# Fitting an antibody to a hydrophobic patch with a polar rim

How do you cover an oily surface without stranding the charged groups around it? That is the problem posed by our target, an HTH LysR-type domain-containing protein from an unclassified Aureimonas. Its site offers helical leucines and a phenylalanine, bordered by acidic side chains and a loop at the N-terminus.

Here is the target: MTIELRHLRCALAAADHGSFRRAAGALGVRPSSVSRRIRDLEAMLDVKIFVRSSGGVQVTASGQGFRGGPGKPDQCLEWIAC

And here is our starting antibody Fv: VH: EVQLLESGPELVRLGASVKVSCKASGYTFTSVYDYWVKQSHGKSLEWIGYILTVVGFTSYNQKFKGKATLTVDKSSSTAFMHLNSLTSEDSAVYYCARPAYDYETGIIHDYWGQGTSVTVSS VL: DIVMTQAAPSVPVTPGESVSISCRSSKSLVDSNGYNGLYWFLQRPGQSPQLLIYRVSNRASGVPDRFSGSGSGTAFTLRISKVEAEDVGVYYCMQHLQLRTTFGGGTKLDVK

Co-folded model of the target and the binder:
């Protein structure tokens, strides 16, 4: 399994929106695709990036490097279909 | 064509620091991380750590925690490795590498720099 | 960390003969998608390592057919048929099950 830009886009969007469903909407993909790509990314990194919270998902201490800020570079590359 | 060009040889004193650069040219959009490898003279390859180029997330081999620090400058497509508090055991050739995945063919590439010789003198 | 073991530090070979290089991992390298994360690299004298084989048996771009890989789970073999003088160097196995990669100790192919 290889880390790809689409895995990183899913993690950044999920951190930004606090919700896999809202991240999926922003990326134009199914929520199941976001969940699977994040699971695969966590397995490849051997860390948990997210935990569930009462309002969706939150970034773990280990996942803080995935917190995007306002003005993050556009991740809508041609092969990710923005 | 993808090329990784590392900075030139370094001769440095005990206790000093060195920063090795690794500049990519060609196809940089399919590479999402850099990793670094140490090879002492006549010895095997040792993985140092990786950095995810988009977000700056890093992970290190335990042996190199506190010794090596990986950073990236996305605007120049350059990765950096900083080695602190140099000892004779840090004398080695240091390689940077960037894996790439070709979505159209499914082929995996793994591009390597030419290596940077670091020699620590007393 | 996953330990990669290459028991033979060197293997002598005569050009035109075939040789096999072995590698073992401390755990299975098969991921949840069924991909095996075993890679082979060649480092020729004075050169950087280059990728030869990915995911056990897939030849990298430009690698001749005389190189082939096989194995499963924790035991892997690189076979070089009809060895040529340019095949001299050190062969490393590496695991890519995780991005925290580990290398085998290397096997030097000593071509006469």

All structures and effects on binding here come from modeling, and none has been tested experimentally. Numbering is sequential along each chain. Antibody residues are always labeled heavy or light, and unlabeled residues belong to the target.

At the outset, the heavy chain's CDR-H1 and CDR-H2 loops cover Leu5, Leu8, Leu12, Leu45 and Phe66. Light Asp31 and light Leu99 hydrogen-bond to the backbone of Met1 and Met44, respectively. Each step is built on the best design so far and compared with it.

## Phenylalanine in place of heavy Tyr50, asparagine in place of light Asp31

This pair gives a poorer predicted binder, so we keep the starting design. Heavy position 50 still meets Leu45 without its hydroxyl. In CDR-L1, however, light Asn31 only grazes Met1, and the backbone hydrogen bond is gone. A neutral amide may be a weaker partner there than a carboxylate.

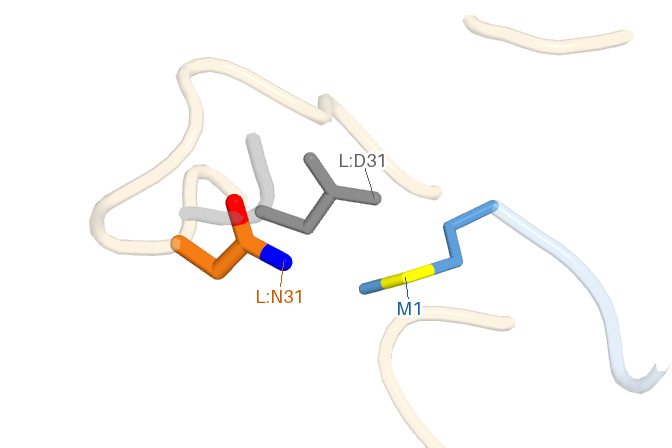
Asparagine (orange) in place of light Asp31 (gray), beside the target's Met1 (blue). The close-ups each come from a single predicted structure, whose polar contacts are dashed; the description keeps to bonds found in a majority of the models.

## Phenylalanine in place of heavy Val54, serine in place of light Arg55

The calculation sees essentially no change, and the starting design stays. Heavy Phe54 reaches beyond Leu8 to Leu5 and Trp79, while light Ser55 gives up a faint contact with Met1 and Thr2. Light Tyr35 gains Met1, but light Asp31 loses its hold on that residue. Perhaps these gains and losses cancel.

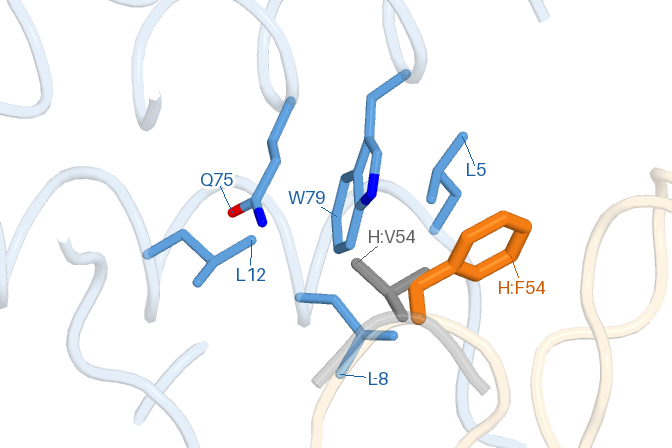
Phenylalanine in place of heavy Val54, with Leu5, Leu8, Leu12 and Trp79.

## Phenylalanine in place of heavy Leu52, histidine in place of heavy Tyr103, arginine in place of light Asp31

Together, these are expected to hurt, and we set them aside. There are new hydrogen bonds: heavy His103 to Glu4, and light Arg31 to the Ala43 backbone instead of Met1. But look at CDR-H2. Heavy Phe52 trades Phe66 for Ile3 and Leu8, heavy Val54 loses Leu8, and heavy Val55 loses Phe66. The larger ring may be displacing its neighbors.

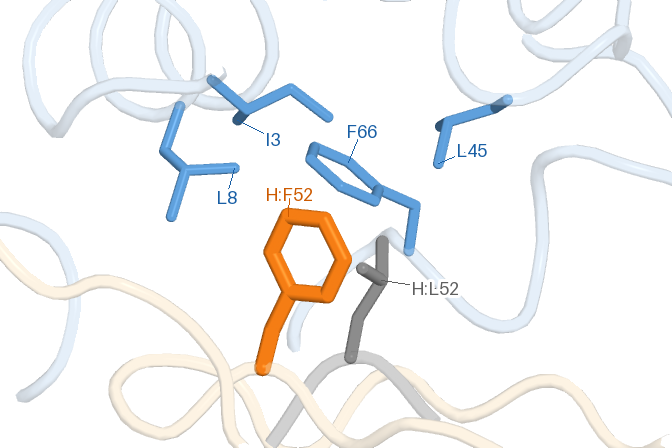
Phenylalanine in place of heavy Leu52, among Ile3, Leu8, Leu45 and Phe66.

## Asparagine in place of heavy Tyr103, threonine in place of light Gln98

This step yields a better predicted binder, and both substitutions carry forward. Heavy Asn103, in CDR-H3, remains at the margin near Glu4. Light Thr98, in CDR-L3, keeps Asp46 and adds Met44. Elsewhere, heavy Tyr50 hydrogen-bonds to the Leu45 backbone, heavy Tyr101 meets Thr2, and light Arg100 meets Asp46. Smaller side chains may let the loops settle more snugly.

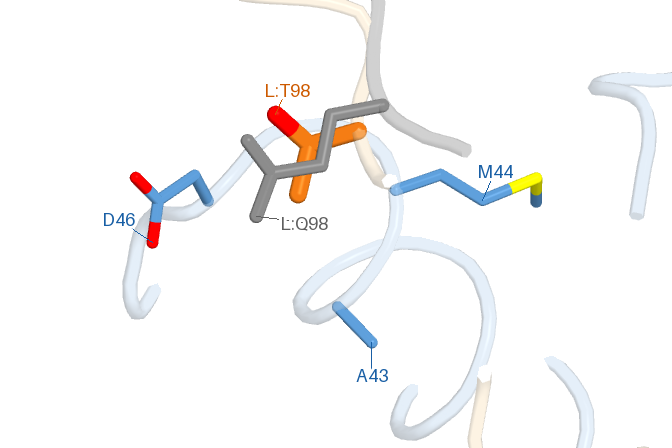
Threonine in place of light Gln98, near Ala43, Met44 and Asp46.

## Methionine in place of heavy Thr30, phenylalanine in place of heavy Leu52, asparagine in place of light Arg55

We expect a weaker binder here, so none of these stays. Heavy Met30 finds Leu5, which the threonine did not reach. But heavy Phe52 again abandons Phe66, and heavy Val54 again loses Leu8. Light Asn55 also drops the hydrogen bond that the arginine now makes to Thr2.

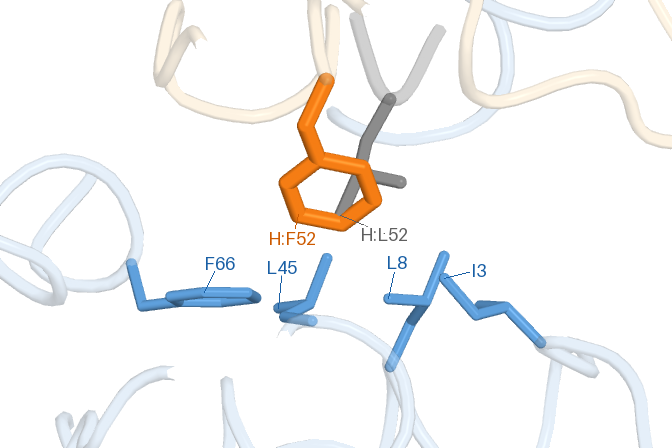
Phenylalanine in place of heavy Leu52, shown with Ile3, Leu8, Leu45 and Phe66.

## Leucine in place of heavy Phe29, phenylalanine in place of heavy Leu52 and of heavy Tyr101

The calculation disfavors this trio, and we drop it. Heavy position 29 stays off the target, and heavy Phe101 adds Glu4 to its Thr2 contact. Heavy Phe52 once more leaves Phe66, with heavy Val54 moving from Leu8 to Cys76. Heavy Tyr50 loses its hydrogen bond, although light Asn33 gains one to Asp40. The recurring pattern suggests that a ring fits poorly at heavy position 52, though we never see that substitution alone.

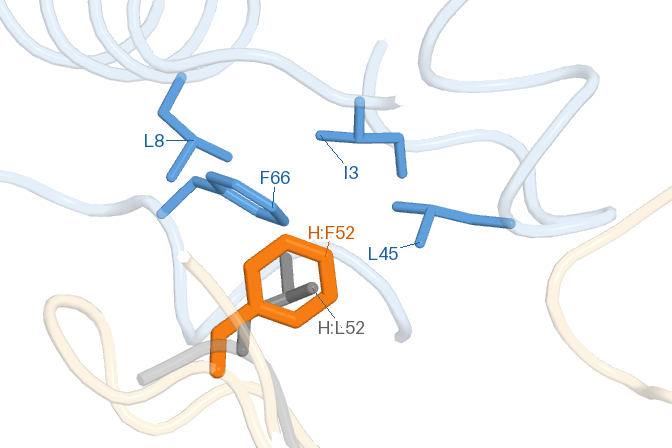
Ile3, Leu8, Leu45 and Phe66 around phenylalanine in place of heavy Leu52.

## Tryptophan in place of heavy Phe29, valine in place of heavy Thr30

These CDR-H1 substitutions make a poorer predicted binder and are discarded. Heavy Trp29, like the phenylalanine, has no lasting target contact. Heavy Val30 gains Leu5 and heavy Lys74 gains Trp79, but heavy Val32 loses Leu8. Possibly, contact at the edge is a poor trade for contact in the middle.

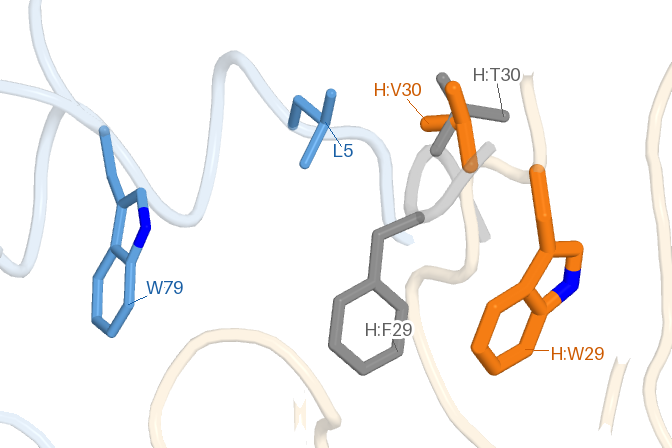
Valine in place of heavy Thr30 and tryptophan in place of heavy Phe29, with Leu5 and Trp79.

## Tryptophan in place of light Arg55, isoleucine in place of light Thr98

This pair is expected to help, and it gives us a new best design so far. In CDR-L2, light Trp55 exchanges the Thr2 hydrogen bond for contact with Met1, a natural partner for an aromatic ring. Light Ile98 keeps Asp46 but loses Met44. Heavy Lys74 gains Trp79, while heavy Phe57 loses Leu45 and heavy Tyr50 loses its hydrogen bond. Covering Met1 may outweigh those losses, but the contacts alone don't settle it.

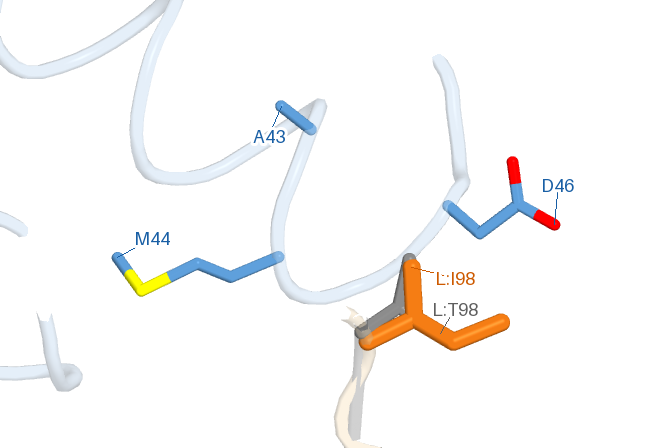
Isoleucine in place of light Thr98, beside Ala43, Met44 and Asp46.

## Tryptophan in place of heavy Phe29, proline in place of light Tyr35

The result is a far poorer predicted binder, which we leave behind. The antibody adopts a different pose altogether: heavy Trp29 now meets Pro70, and light Pro35 meets Arg9, where the tyrosine lay against Met1. Proline removes an aromatic surface and constrains the backbone, so it may reshape CDR-L1.

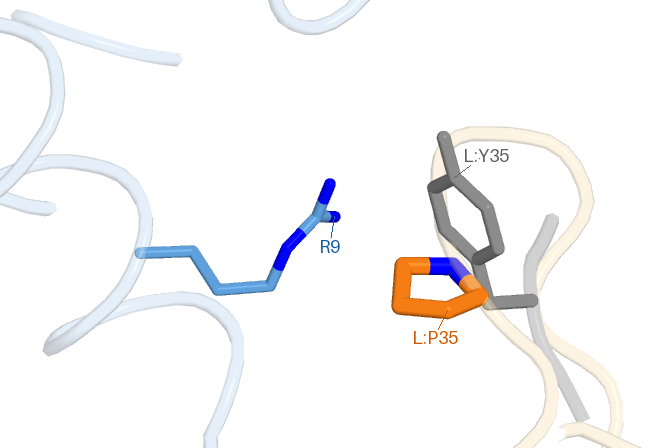
Proline in place of light Tyr35 near Arg9, with the old binder laid onto the new pose.

## Serine in place of heavy Phe29, arginine in place of heavy Asn103, methionine in place of light Leu99

The calculation favors this combination, and all three carry forward. Heavy Ser29 just brushes Leu5. Heavy Arg103 turns a marginal contact into a salt bridge with Glu4, despite lying near the like charge of Arg6. Flexible light Met99 preserves the Ile3 contact and the backbone hydrogen bond to Met44, while also nestling against Met44 and Leu45. Heavy Phe57 regains Leu45 as heavy Leu52 loses it, and light His96 hydrogen-bonds to Thr2. Both charge pairing and fuller packing plausibly contribute.

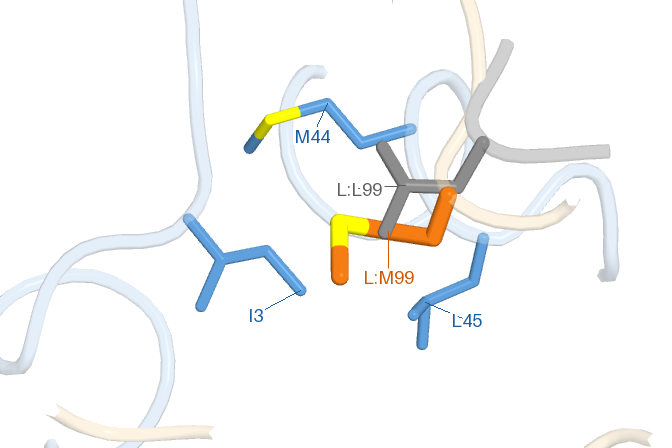
Methionine in place of light Leu99, against Ile3, Met44 and Leu45.

## Isoleucine in place of heavy Val55, arginine in place of light Trp55

This design is expected to be a weaker binder, so we keep the previous one. Heavy Ile55 touches the same Leu12 and Phe66, but heavy Leu52 loses Phe66 and heavy Phe57 loses Leu45. Light Arg55 recovers its Thr2 hydrogen bond, while the ring's cover over Met1 and the light His96 hydrogen bond disappear. Crowding in CDR-H2 or the missing ring could be responsible.

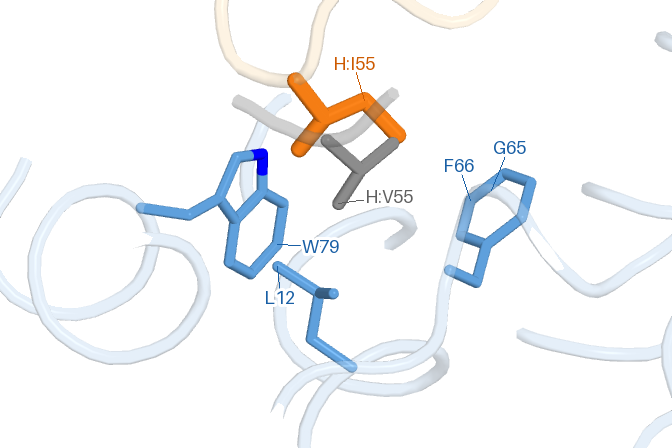
Isoleucine in place of heavy Val55, with Leu12, Gly65, Phe66 and Trp79.

## Phenylalanine in place of heavy Tyr50, valine in place of heavy Arg103, glycine in place of light Asp31

These are expected to hurt badly, and none is retained. Heavy Phe50 still meets Leu45. But heavy Val103 cannot form the Glu4 salt bridge, light Gly31 loses the Met1 hydrogen bond, and light Asn33 releases Asp40. Losing several polar anchors at once probably explains the drop.

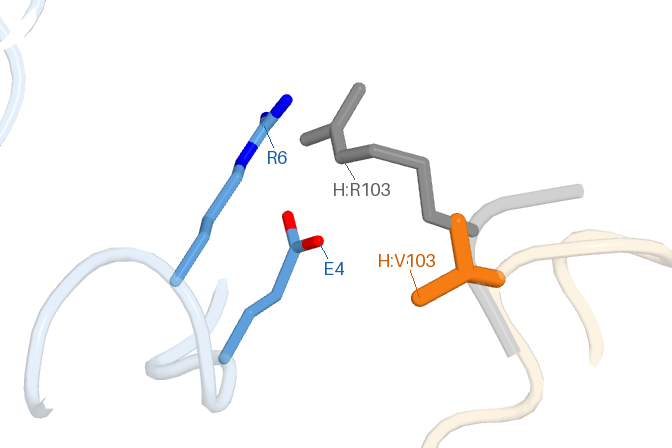
Valine in place of heavy Arg103, near Glu4 and Arg6.

## Glycine in place of heavy Val55, lysine in place of heavy Arg103

Here the calculation strongly disfavors the pair, and we move on without it. Heavy Gly55 has no side chain to fill the space by Leu12 and Phe66, although heavy Val54 picks up Leu12. Heavy Lys103 keeps the positive charge yet scarcely reaches Glu4. Arginine's longer reach and broad guanidinium group may matter as well as its charge.

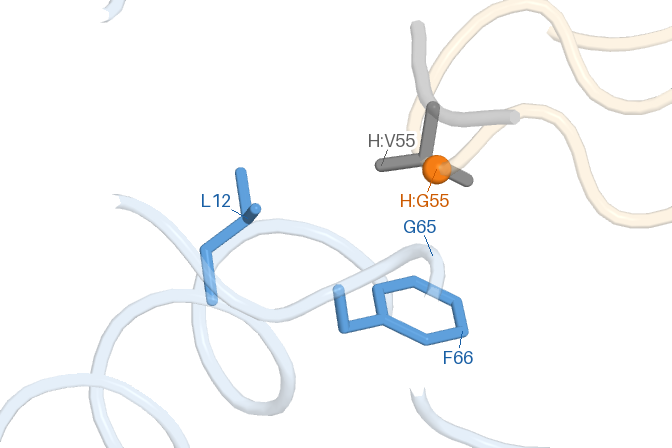
Glycine in place of heavy Val55, beside Leu12, Gly65 and Phe66.

## Glycine in place of heavy Ser29, glutamate in place of light Asp31

We expect a much weaker binder, and the best design so far stands. Heavy Gly29 loses only a glancing contact with Leu5. Light Glu31 keeps its charge but loses the Met1 hydrogen bond, while light Asn33 loses Asp40 and light Trp55 loses Thr2. The extra methylene may misplace the carboxylate, and glycine may loosen CDR-H1.

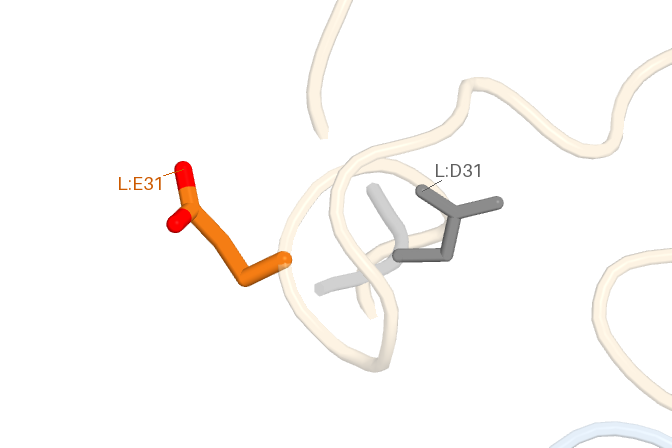
Glutamate in place of light Asp31, with the old binder laid onto the new pose and no target residue close enough to draw.

## Threonine in place of heavy Phe57, tryptophan in place of heavy Tyr101

This is a far poorer predicted binder, and neither substitution stays. The pose shifts. Heavy Trp101 keeps Thr2 and Glu4, but heavy Thr57 merely skims Ser62, where the phenylalanine covered Leu45 and Phe66. Losing that broad hydrophobic surface is the likelier cause.

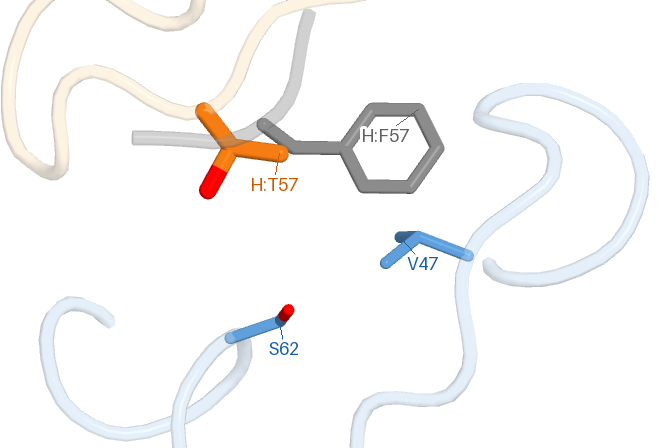
Threonine in place of heavy Phe57 near Val47 and Ser62, with the old binder laid onto the new pose.

## What this target wants

The best design overall carries heavy Ser29 and Arg103 with light Trp55, Ile98 and Met99. It is a far better predicted binder than the start, with a confidently modeled interface.

Here is its sequence: VH: EVQLLESGPELVRLGASVKVSCKASGYTSTSVYDYWVKQSHGKSLEWIGYILTVVGFTSYNQKFKGKATLTVDKSSSTAFMHLNSLTSEDSAVYYCARPAYDRETGIIHDYWGQGTSVTVSS VL: DIVMTQAAPSVPVTPGESVSISCRSSKSLVDSNGYNGLYWFLQRPGQSPQLLIYWVSNRASGVPDRFSGSGSGTAFTLRISKVEAEDVGVYYCMQHLIMRTTFGGGTKLDVK

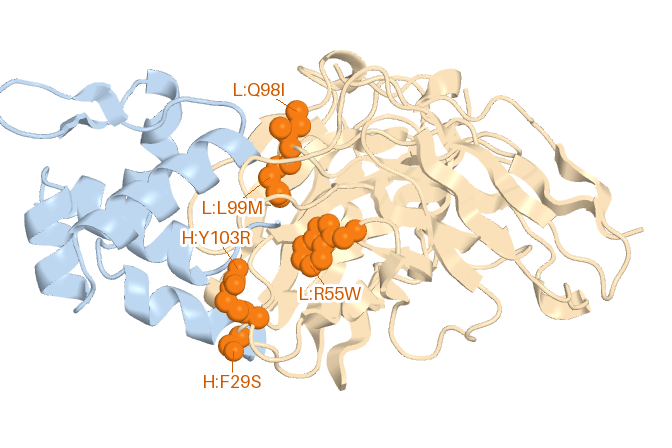
The whole final complex, with the target pale blue, the binder pale orange and side chains that differ from the start as orange spheres.

Because the substitutions came in groups, these lessons are inferences. In the core, the predictions favor closely fitted hydrophobic side chains: heavy Val32, Leu52, Val54 and Val55 across Leu5, Leu8, Leu12 and Phe66, with aromatic heavy Tyr50 and Phe57 over Leu45. Light Met99 extends that cover while holding the Met44 backbone.

Around the rim, they favor arginine at heavy 103 for Glu4, aromatic rings at light 35 and 55 for Met1, and aspartate at light 31 for the Met1 backbone.

They disfavor designs with a ring at heavy 52, a much smaller residue at heavy 55 or 57, or proline at light 35. Be wary, too, of lysine for heavy Arg103 or glutamate for light Asp31: in these models, the same charge with a different shape does not make the same contact.